# Editing a minibinder against a DsrE family protein

The target is a DsrE family protein from Geovibrionaceae.

Target sequence: MTDQTIVVHLSSDDPYKAGKAIRFAKRSLDHAEQSVIYLSAQGVKVVQRSSGGFTIPGTETNSLDAIREFLKDGGQIYAGKDCLKIFQIQPTDIIAGCEQADPAITFKYLMAENTKMISW

Starting design: SRFEKIMRKLKKLLEKGVKKGVSQQKFLKEFVKFMKKHMKKLSEDEQGKVLMVFFEYISKNYH

This is the structural model for those sequences.
């Protein structure tokens, strides 16, 4: 397996888009060295614990449970720090294991030659 | 201000890429090249704003 990093950029809390992004990110763990979900805009709401999540379309799986499984399996999730502030999401209301991204972390992934990004 | 000038240059670069219909990977590479040139001129807060603009263009123009 290559040193490929897959970055799944999710900017929407729409259940179809977010559900597909989560499932793609989880499948990417089988094919890449790292699978990273980067959340911006409304996408940061997807990791908000108090939302209770949604049923991923086409499955019986709750989105927050899928996210917890992704993290358990070695996936990484970063939520844009500025976007969390815009939507007034407190750090204590974010799924455990999800990190807040500052620009340095975001640029580290974007500037790496072994990174491919797919946006939802 | 210097930040406002850099932001205008960024938006022109991004608009040009959208109009040319460049691939998402080329769009990212051009953004990275731009940021290597300008990143040290920006505060952390300003870098965050630049990232938000970049991701907004990606979300609107690419899947």
């Amino acid at each position: 397996m290559t040193d490929q990093t897959i970055v799944v950029h999710l900017s929407s809390d729409d259940p179809y888009k977010a559900g597909k992004a989560i499932r793609f990110a989880k499948r990417s763990l089988d094919h890449a060295e790292q699978s990273v979900i980067y959340l911006s805009a409304q996408g940061v709401k997807v990791v908000q614990r108090s939302s209770g999540g949604f049923t991923i379309p086409g499955t019986e799986t709750n989105s927050l449970d899928a996210i917890r499984e992704f993290l358990k399996d070695g996936g990484q999730i970063y939520a844009g720090k500025d976007c969390l502030k815009i939507f007034q999401i407190q750090p204590t209301d974010i799924i455990a294991g999800c990190e807040q991204a500052d620009p340095a972390i975001t640029f580290k992934y974007l500037m790496a030659e072994n990174t491919k990004m797919i946006s939802w | 201000s210097r930040f406002e000038k850099i932001m205008r240059k960024l938006k022109k670069l991004l608009e040009k890429g959208v109009k040319k219909g460049v691939s998402q990977q080329k769009f990212l590479k051009e953004f990275v090249k731009f940021m290597k040139k300008h990143m040290k001129k920006l505060s952390e807060d300003e870098q965050g704003k630049v990232l938000m603009v970049f991701f907004e263009y990606i979300s609107k123009n690419y899947h």

This 63-residue minibinder meets the target mainly through its second and third helices. On helix 2, Gln24 hydrogen-bonds to the target strand carrying Met117 and Ser119, while hydrophobic side chains rest on the target's helical residues Phe107, Leu110 and Met111. Helix 3 runs from the target's Pro103 toward His9, Tyr38 and Met117.

All structures and binding effects here are computed, not measured. Each candidate is built from and compared with the reference, the best design so far. Edited residues always belong to the binder.

## Helix 3 and the flanking strand contacts

Problem: Leu51 packs against the target's Pro103, Thr106 and Phe107. Does Leu51Ala improve complementarity?

Solution: No, predicted binding worsens, and the candidate has no reliable pose. Alanine is probably too short to fill the space between these residues.

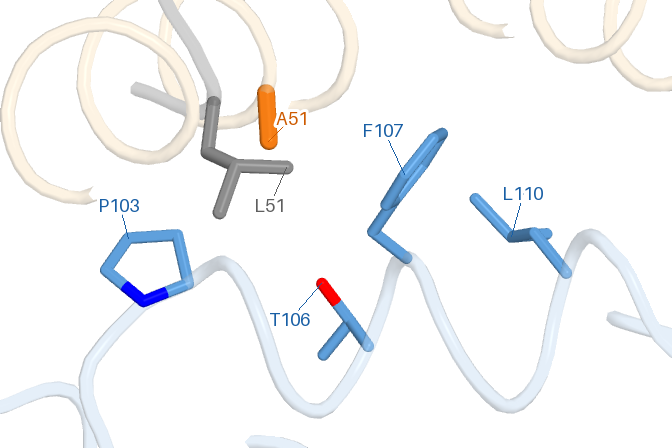
Leu51Ala beside the target's Pro103, Thr106, Phe107 and Leu110, with the old side chain gray, the new one orange and target residues blue. Dashes in these pictures mark polar contacts in a single prediction; only those that persist from model to model count as bonds in the text.

Problem: Gln24 hydrogen-bonds to the target's Ser119 and Met117 backbone, and Phe31 rests on its Phe107. Should Gln24Phe/Phe31Tyr go into affinity maturation?

Solution: No; it is predicted to undermine binding, and its placement is uncertain. Phenylalanine cannot make glutamine's side-chain hydrogen bonds, though the added hydroxyl at 31 could also be responsible.

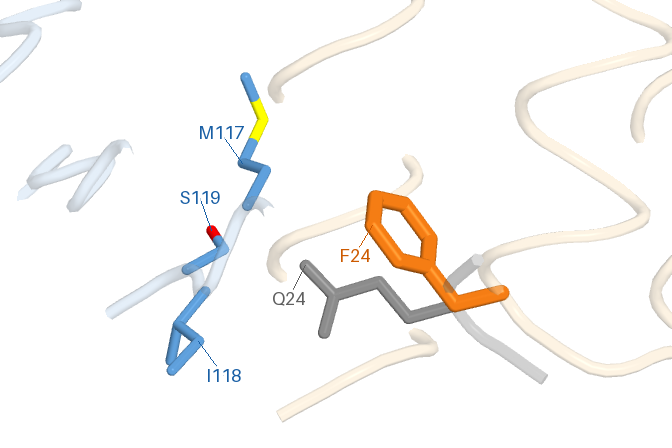
Gln24Phe with the target's Met117, Ile118 and Ser119.

Problem: Ile58 lies against the target's Met117. How does the Ile58Lys candidate bind?

Solution: More weakly than the reference, by prediction, with no dependable pose. A long, charged side chain may be hard to accommodate beside methionine.

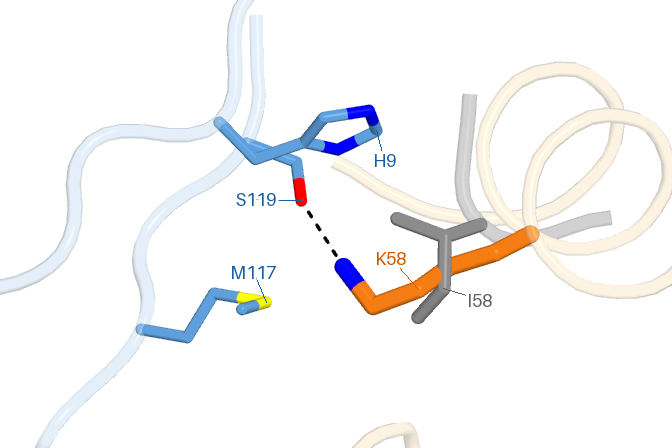
Ile58Lys near the target's His9, Met117 and Ser119.

Problem: Gly48 grazes the target's Asp82 and Pro103, while Ile58 contacts its Met117. What is the binding outcome of Gly48Phe/Ile58Leu?

Solution: A predicted reduction, with the docking unresolved. A ring in place of glycine may crowd the interface, but the leucine's effect cannot be separated out.

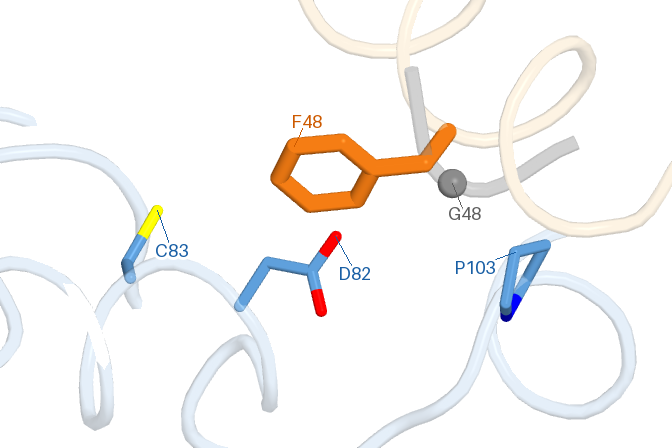
Gly48Phe by the target's Asp82, Cys83 and Pro103.

Problem: Gln25 skims target residues 115–117, Glu44 touches Pro103 near the like-charged Asp102, and Ile58 meets Met117. Would Gln25Ile/Glu44Leu/Ile58Val bind better or worse?

Solution: Worse; predicted binding drops and no clear pose emerges. Removing a possible charge repulsion does not rescue this combination, and the cause remains unknown.

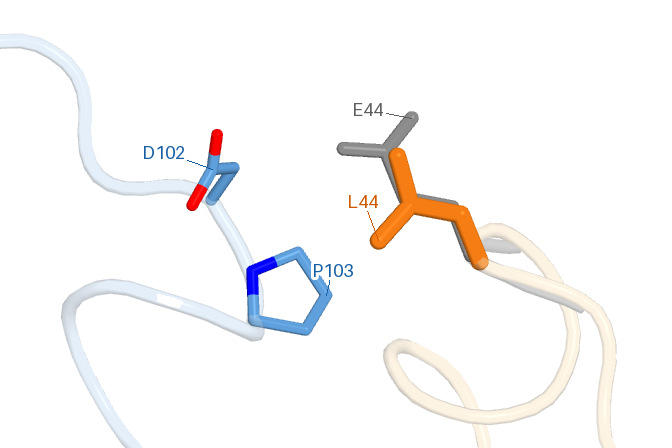
Glu44Leu next to the target's Asp102 and Pro103.

Problem: Phe54 leans on the target's Met117. How would Phe54Leu change the interaction?

Solution: It would be expected to weaken it, and the binder cannot be placed with confidence. An aromatic ring may offer reach or support that leucine lacks.

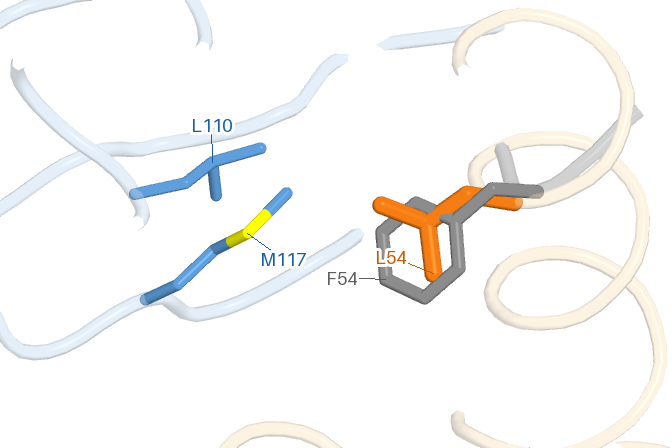
Phe54Leu with the target's Leu110 and Met117.

Problem: Leu51 sits within helix 3, against the target's Pro103, Thr106 and Phe107. Does Leu51Pro improve the fit?

Solution: No, computed binding worsens, with no settled pose. Like alanine, proline gives up leucine's reach, and its lack of a backbone NH may also distort the helix.

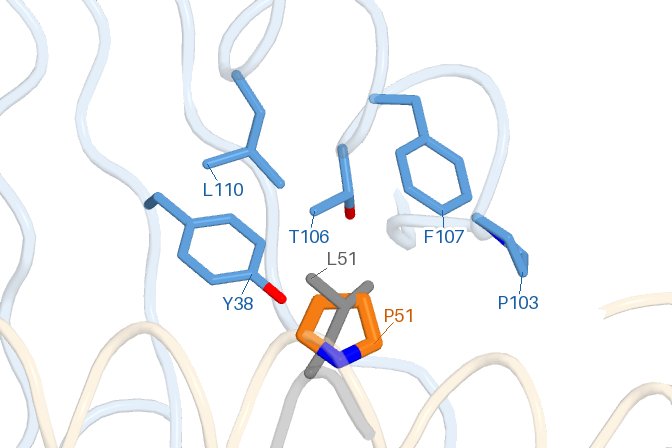
Leu51Pro among the target's Tyr38, Pro103, Thr106, Phe107 and Leu110.

Problem: Met35 contacts the target's Phe107, Asp45 brushes Asp82, and Phe55 nestles among His9, Tyr38, Thr106, Leu110 and Met117. Should Met35Phe/Asp45Tyr/Phe55Tyr advance?

Solution: No; it seems to undermine modelled binding and leaves the pose in doubt. Every edit adds bulk, and a hydroxyl may fit poorly at the enclosed position 55, but none is tested alone.

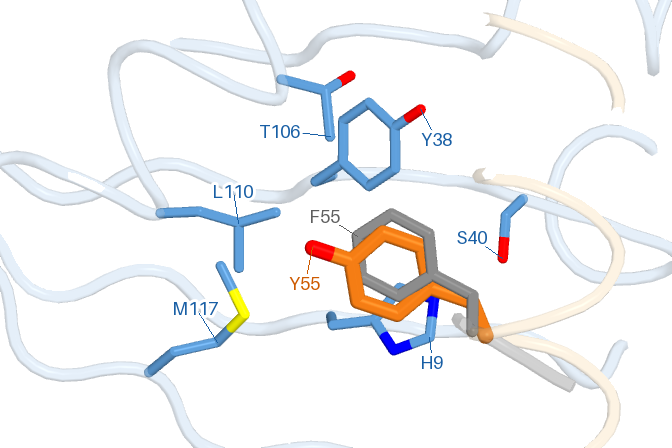
Phe55Tyr amid the target's His9, Tyr38, Ser40, Thr106, Leu110 and Met117.

Problem: Gln25 only skirts the target's strand, whereas Leu51 packs on its Pro103, Thr106 and Phe107. How does Gln25Glu/Leu51Phe compare with the reference?

Solution: It is predicted to bind more weakly, without a trustworthy pose. Together with the alanine and proline results, this suggests that leucine's size and shape suit position 51, although Glu25 may contribute.

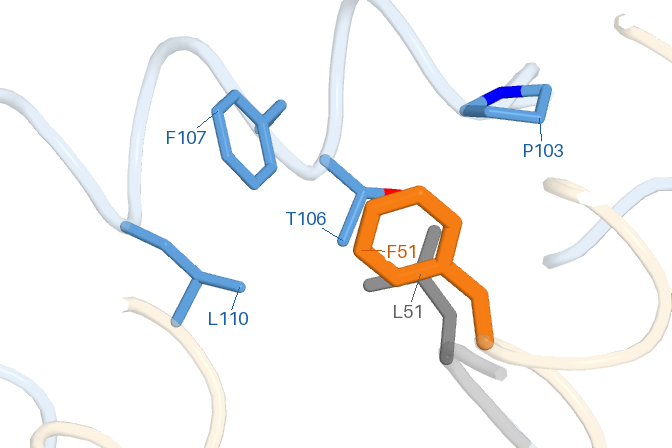
Leu51Phe facing the target's Pro103, Thr106, Phe107 and Leu110.

## Around the target's Phe107 and Ser119

Problem: Met39 rests on the target's Phe107, Gly48 lightly meets Asp82 and Pro103, and Phe54 contacts Met117. What comes of Met39Leu/Gly48Ser/Phe54Tyr?

Solution: A predicted improvement, so this candidate becomes the reference. Leu39 keeps the Phe107 contact, Ser48 remains only lightly engaged, and Tyr54 has no consistent partner. These contacts do not explain the gain or single out an edit.

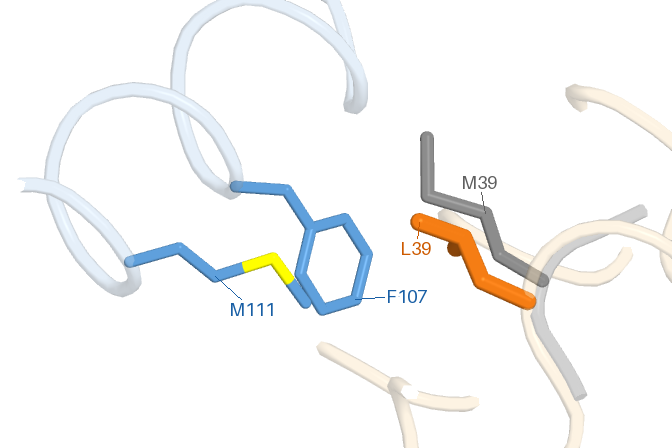
Met39Leu alongside the target's Phe107 and Met111.

Problem: In the current reference, Ser59 just reaches the target's Ser11. Is Ser59Gln better or worse?

Solution: Neither; predicted binding is about the same, and the reference stays. Gln59 brushes Ser11 and Trp120, while binder Lys36 picks up the target's Met111. Position 59 seems peripheral enough to accept either polar residue.

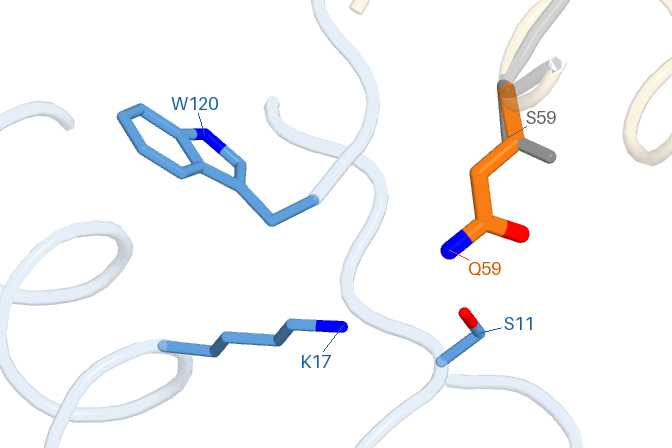
Ser59Gln near the target's Ser11, Lys17 and Trp120, with the old binder laid onto the new pose.

Problem: Gln47 packs against the target's Pro103. What would Gln47Met do to the interaction?

Solution: It is predicted to weaken it greatly, leaving no convincing pose. Methionine is similar in size, so the polar amide may matter, although the packing contact alone does not show why.

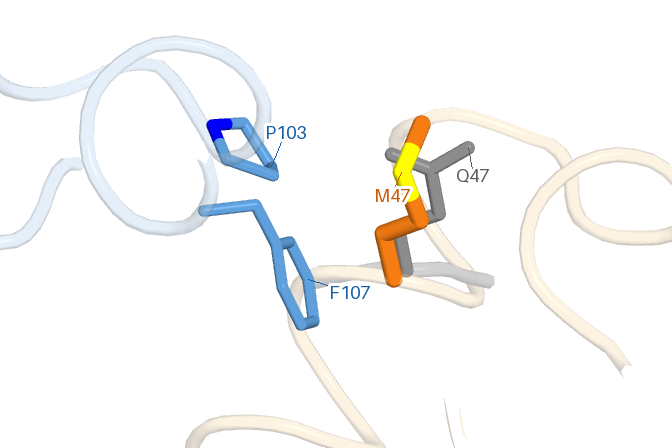
Gln47Met with the target's Pro103 and Phe107.

Problem: Ile58 now makes only glancing contact with the target's His9 and Ser119. Does Ile58Ala improve complementarity?

Solution: Yes, predicted binding improves, and the edit is kept. Ala58 itself hardly meets Met117 and Ser119. Elsewhere, binder Gln24 gains a hydrogen bond to Ser119, Gln25 gains one to the Met117 backbone, and Tyr54 packs on Met117. A small side chain may let its neighbours settle against the strand, which fits the poorer results of earlier candidates carrying lysine, leucine or valine here.

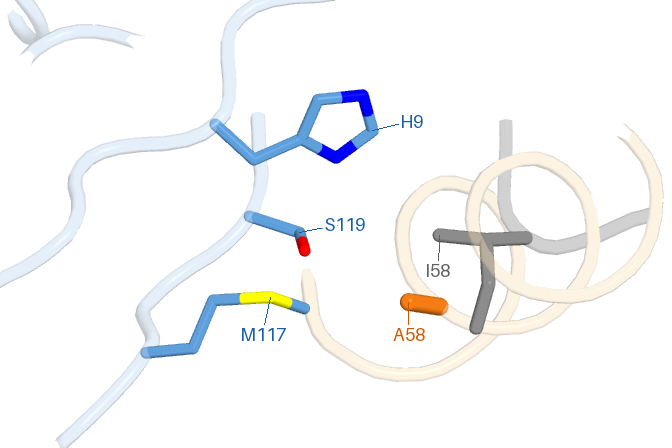
Ile58Ala beside the target's His9, Met117 and Ser119.

Problem: Gln24 touches the target's Ile118 and hydrogen-bonds to Ser119, while Leu28 rests on Leu110. Should Gln24Glu/Leu28His go into affinity maturation?

Solution: Yes; it gives a large predicted boost and becomes the reference. Glu24 packs on Ile118 and Ser119 and hydrogen-bonds to both the side chain and backbone of Ser119. His28 hydrogen-bonds to the Leu110 backbone and packs on Leu110 and Met117. Binder Met35 also reaches Met111, and Asp45 no longer lies close to the target's like-charged Asp82, while Gln25 and Tyr54 lose their Met117 contacts. Pairing with exposed backbone groups probably helps fix helix 2 in place, though the credit cannot be divided between the edits.

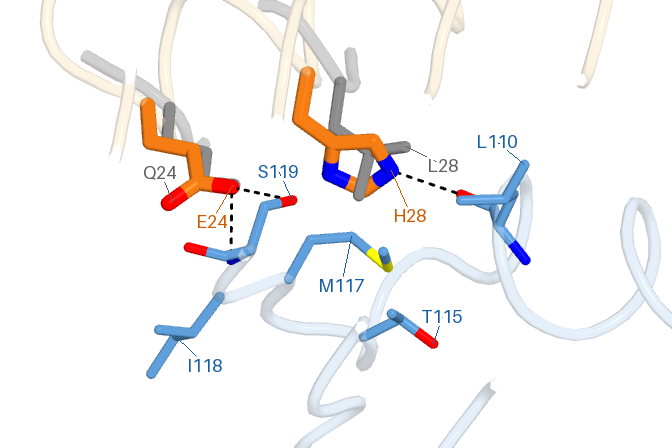
Gln24Glu/Leu28His against the target's Leu110, Thr115, Met117, Ile118 and Ser119.

## The rim of the interface and helix 2

Problem: Leu39 contacts the target's Phe107, Glu44 lies on Pro103 near Asp102, and Ser48 now hydrogen-bonds to Asp82. How does Leu39Met/Glu44Leu/Ser48Ile bind?

Solution: Far more weakly than the reference, according to the prediction. Met39 still meets Phe107, and Leu44 and Ile48 both pack on Pro103. However, the Asp82 hydrogen bond disappears, and binder Gln47 and Leu51 lose Pro103. The new hydrophobic side chains may displace better contacts, though no edit is isolated.

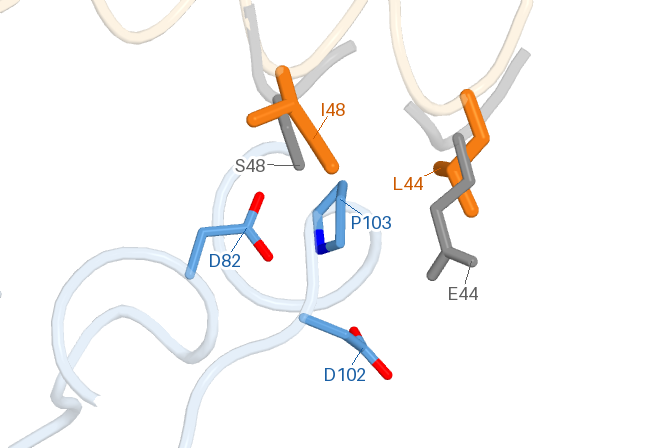
Glu44Leu/Ser48Ile around the target's Asp82, Asp102 and Pro103.

Problem: Val32 packs on the target's Met111, and Tyr62 grazes its Ser119. What is the outcome of Val32Asn/Tyr62Phe?

Solution: No meaningful shift is predicted, so the reference stands. Asn32 keeps Met111 and adds a hydrogen bond to the Leu110 backbone, while Phe62 remains marginal. The new bond may only repay the cost of taking an amide out of water.

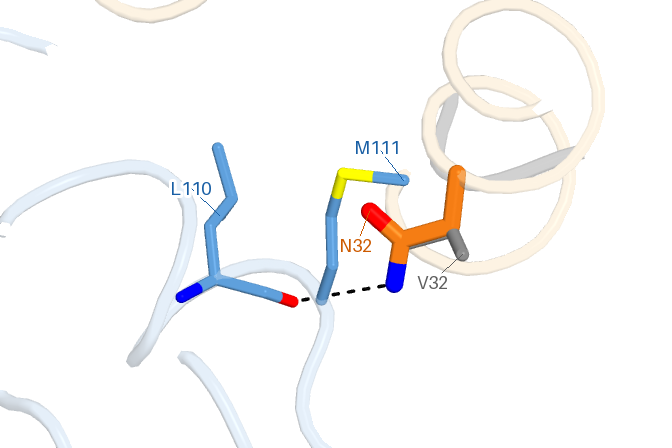
Val32Asn with the target's Leu110 and Met111.

Problem: Glu30, on helix 2, has no lasting contact with the target. Would Glu30Leu bind better or worse?

Solution: Better; predicted binding improves, and the edit is carried forward. Leu30 has no steady partner either, but binder Gln25 regains its bond to the Met117 backbone and Tyr54 packs on Leu110. The effect is presumably indirect, perhaps through the binder's own helix packing.

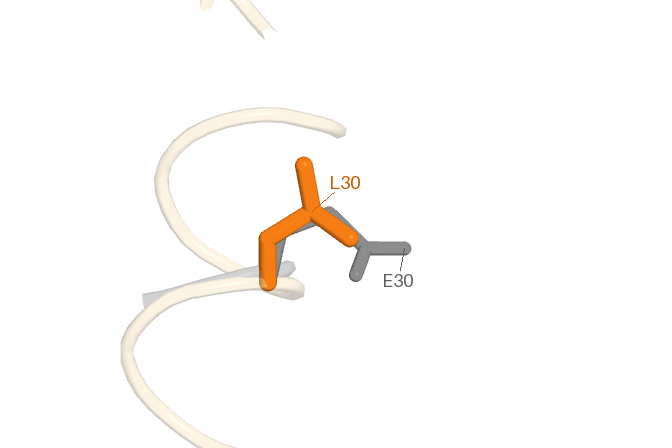
Glu30Leu, with no target residue close enough to be drawn.

Problem: Met35 touches the target's Phe107 and Met111, Gln47 its Pro103 and Phe107, and His63 its Trp120. How would Met35Phe/Gln47Tyr/His63Leu change the interaction?

Solution: It would be expected to weaken it sharply, and no firm pose is found. Added rings at 35 and 47 may crowd Phe107, consistent with earlier losses involving those positions, but replacing His63 could also matter.

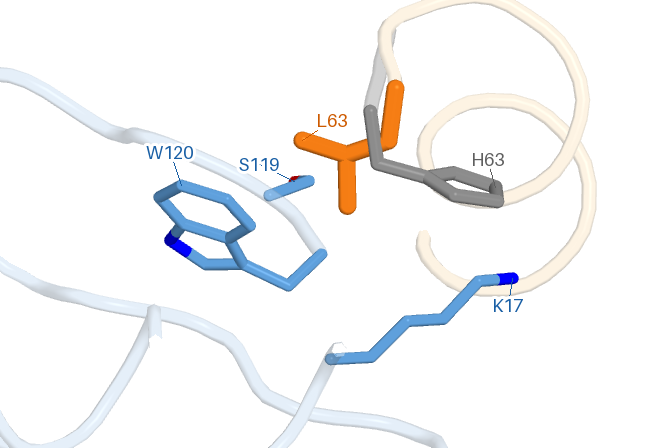
His63Leu near the target's Lys17, Ser119 and Trp120, with the variant laid onto the earlier design's pose.

## What the target wants from a binder

The best design overall carries Gln24Glu/Leu28His/Glu30Leu/Met39Leu/Gly48Ser/Phe54Tyr/Ile58Ala. It is predicted to bind far better than the starting design, with a confidently modelled interface.

Final design: SRFEKIMRKLKKLLEKGVKKGVSEQKFHKLFVKFMKKHLKKLSEDEQSKVLMVYFEYASKNYH

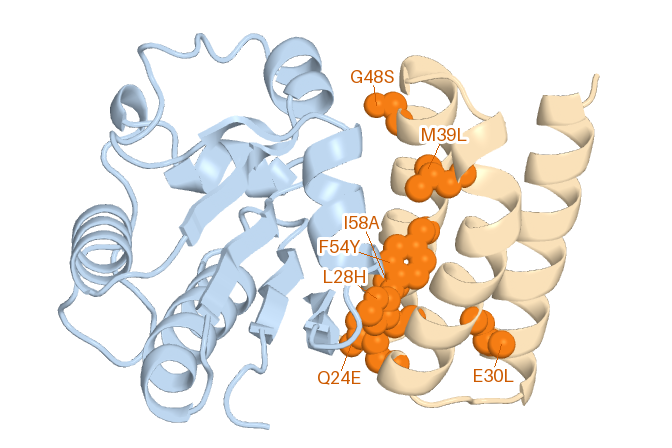
The final complex, with the target pale blue, the binder pale orange and the side chains that differ from the start as orange spheres.

The predictions favor a hydrophobic centre bordered by hydrogen bonds. Binder Phe31, Met35, Leu39 and Leu51 cover the target's Phe107, while Phe55 sits among its His9, Tyr38, Thr106 and Leu110. Leucine is preferred at 51, and an aromatic residue at 54.

At one border, the favored arrangement has binder Glu24 bonding to the target's Ser119, and Gln25 and His28 bonding to its Met117 and Leu110 backbones. At the other, binder Gln47 rests on Pro103 and a small, polar Ser48 pairs with Asp82. Alanine at 58 and leucine at 30 appear to help indirectly, while 32, 59 and 62 tolerate the replacements tried.

The predictions argue against alanine or proline at 51, leucine at 54, lysine at 58 and methionine at 47. They also disfavor combinations that add bulk at 35 or 48, put leucine at 44, or strip the hydrogen-bonding group from 24, although those edits are never tested alone.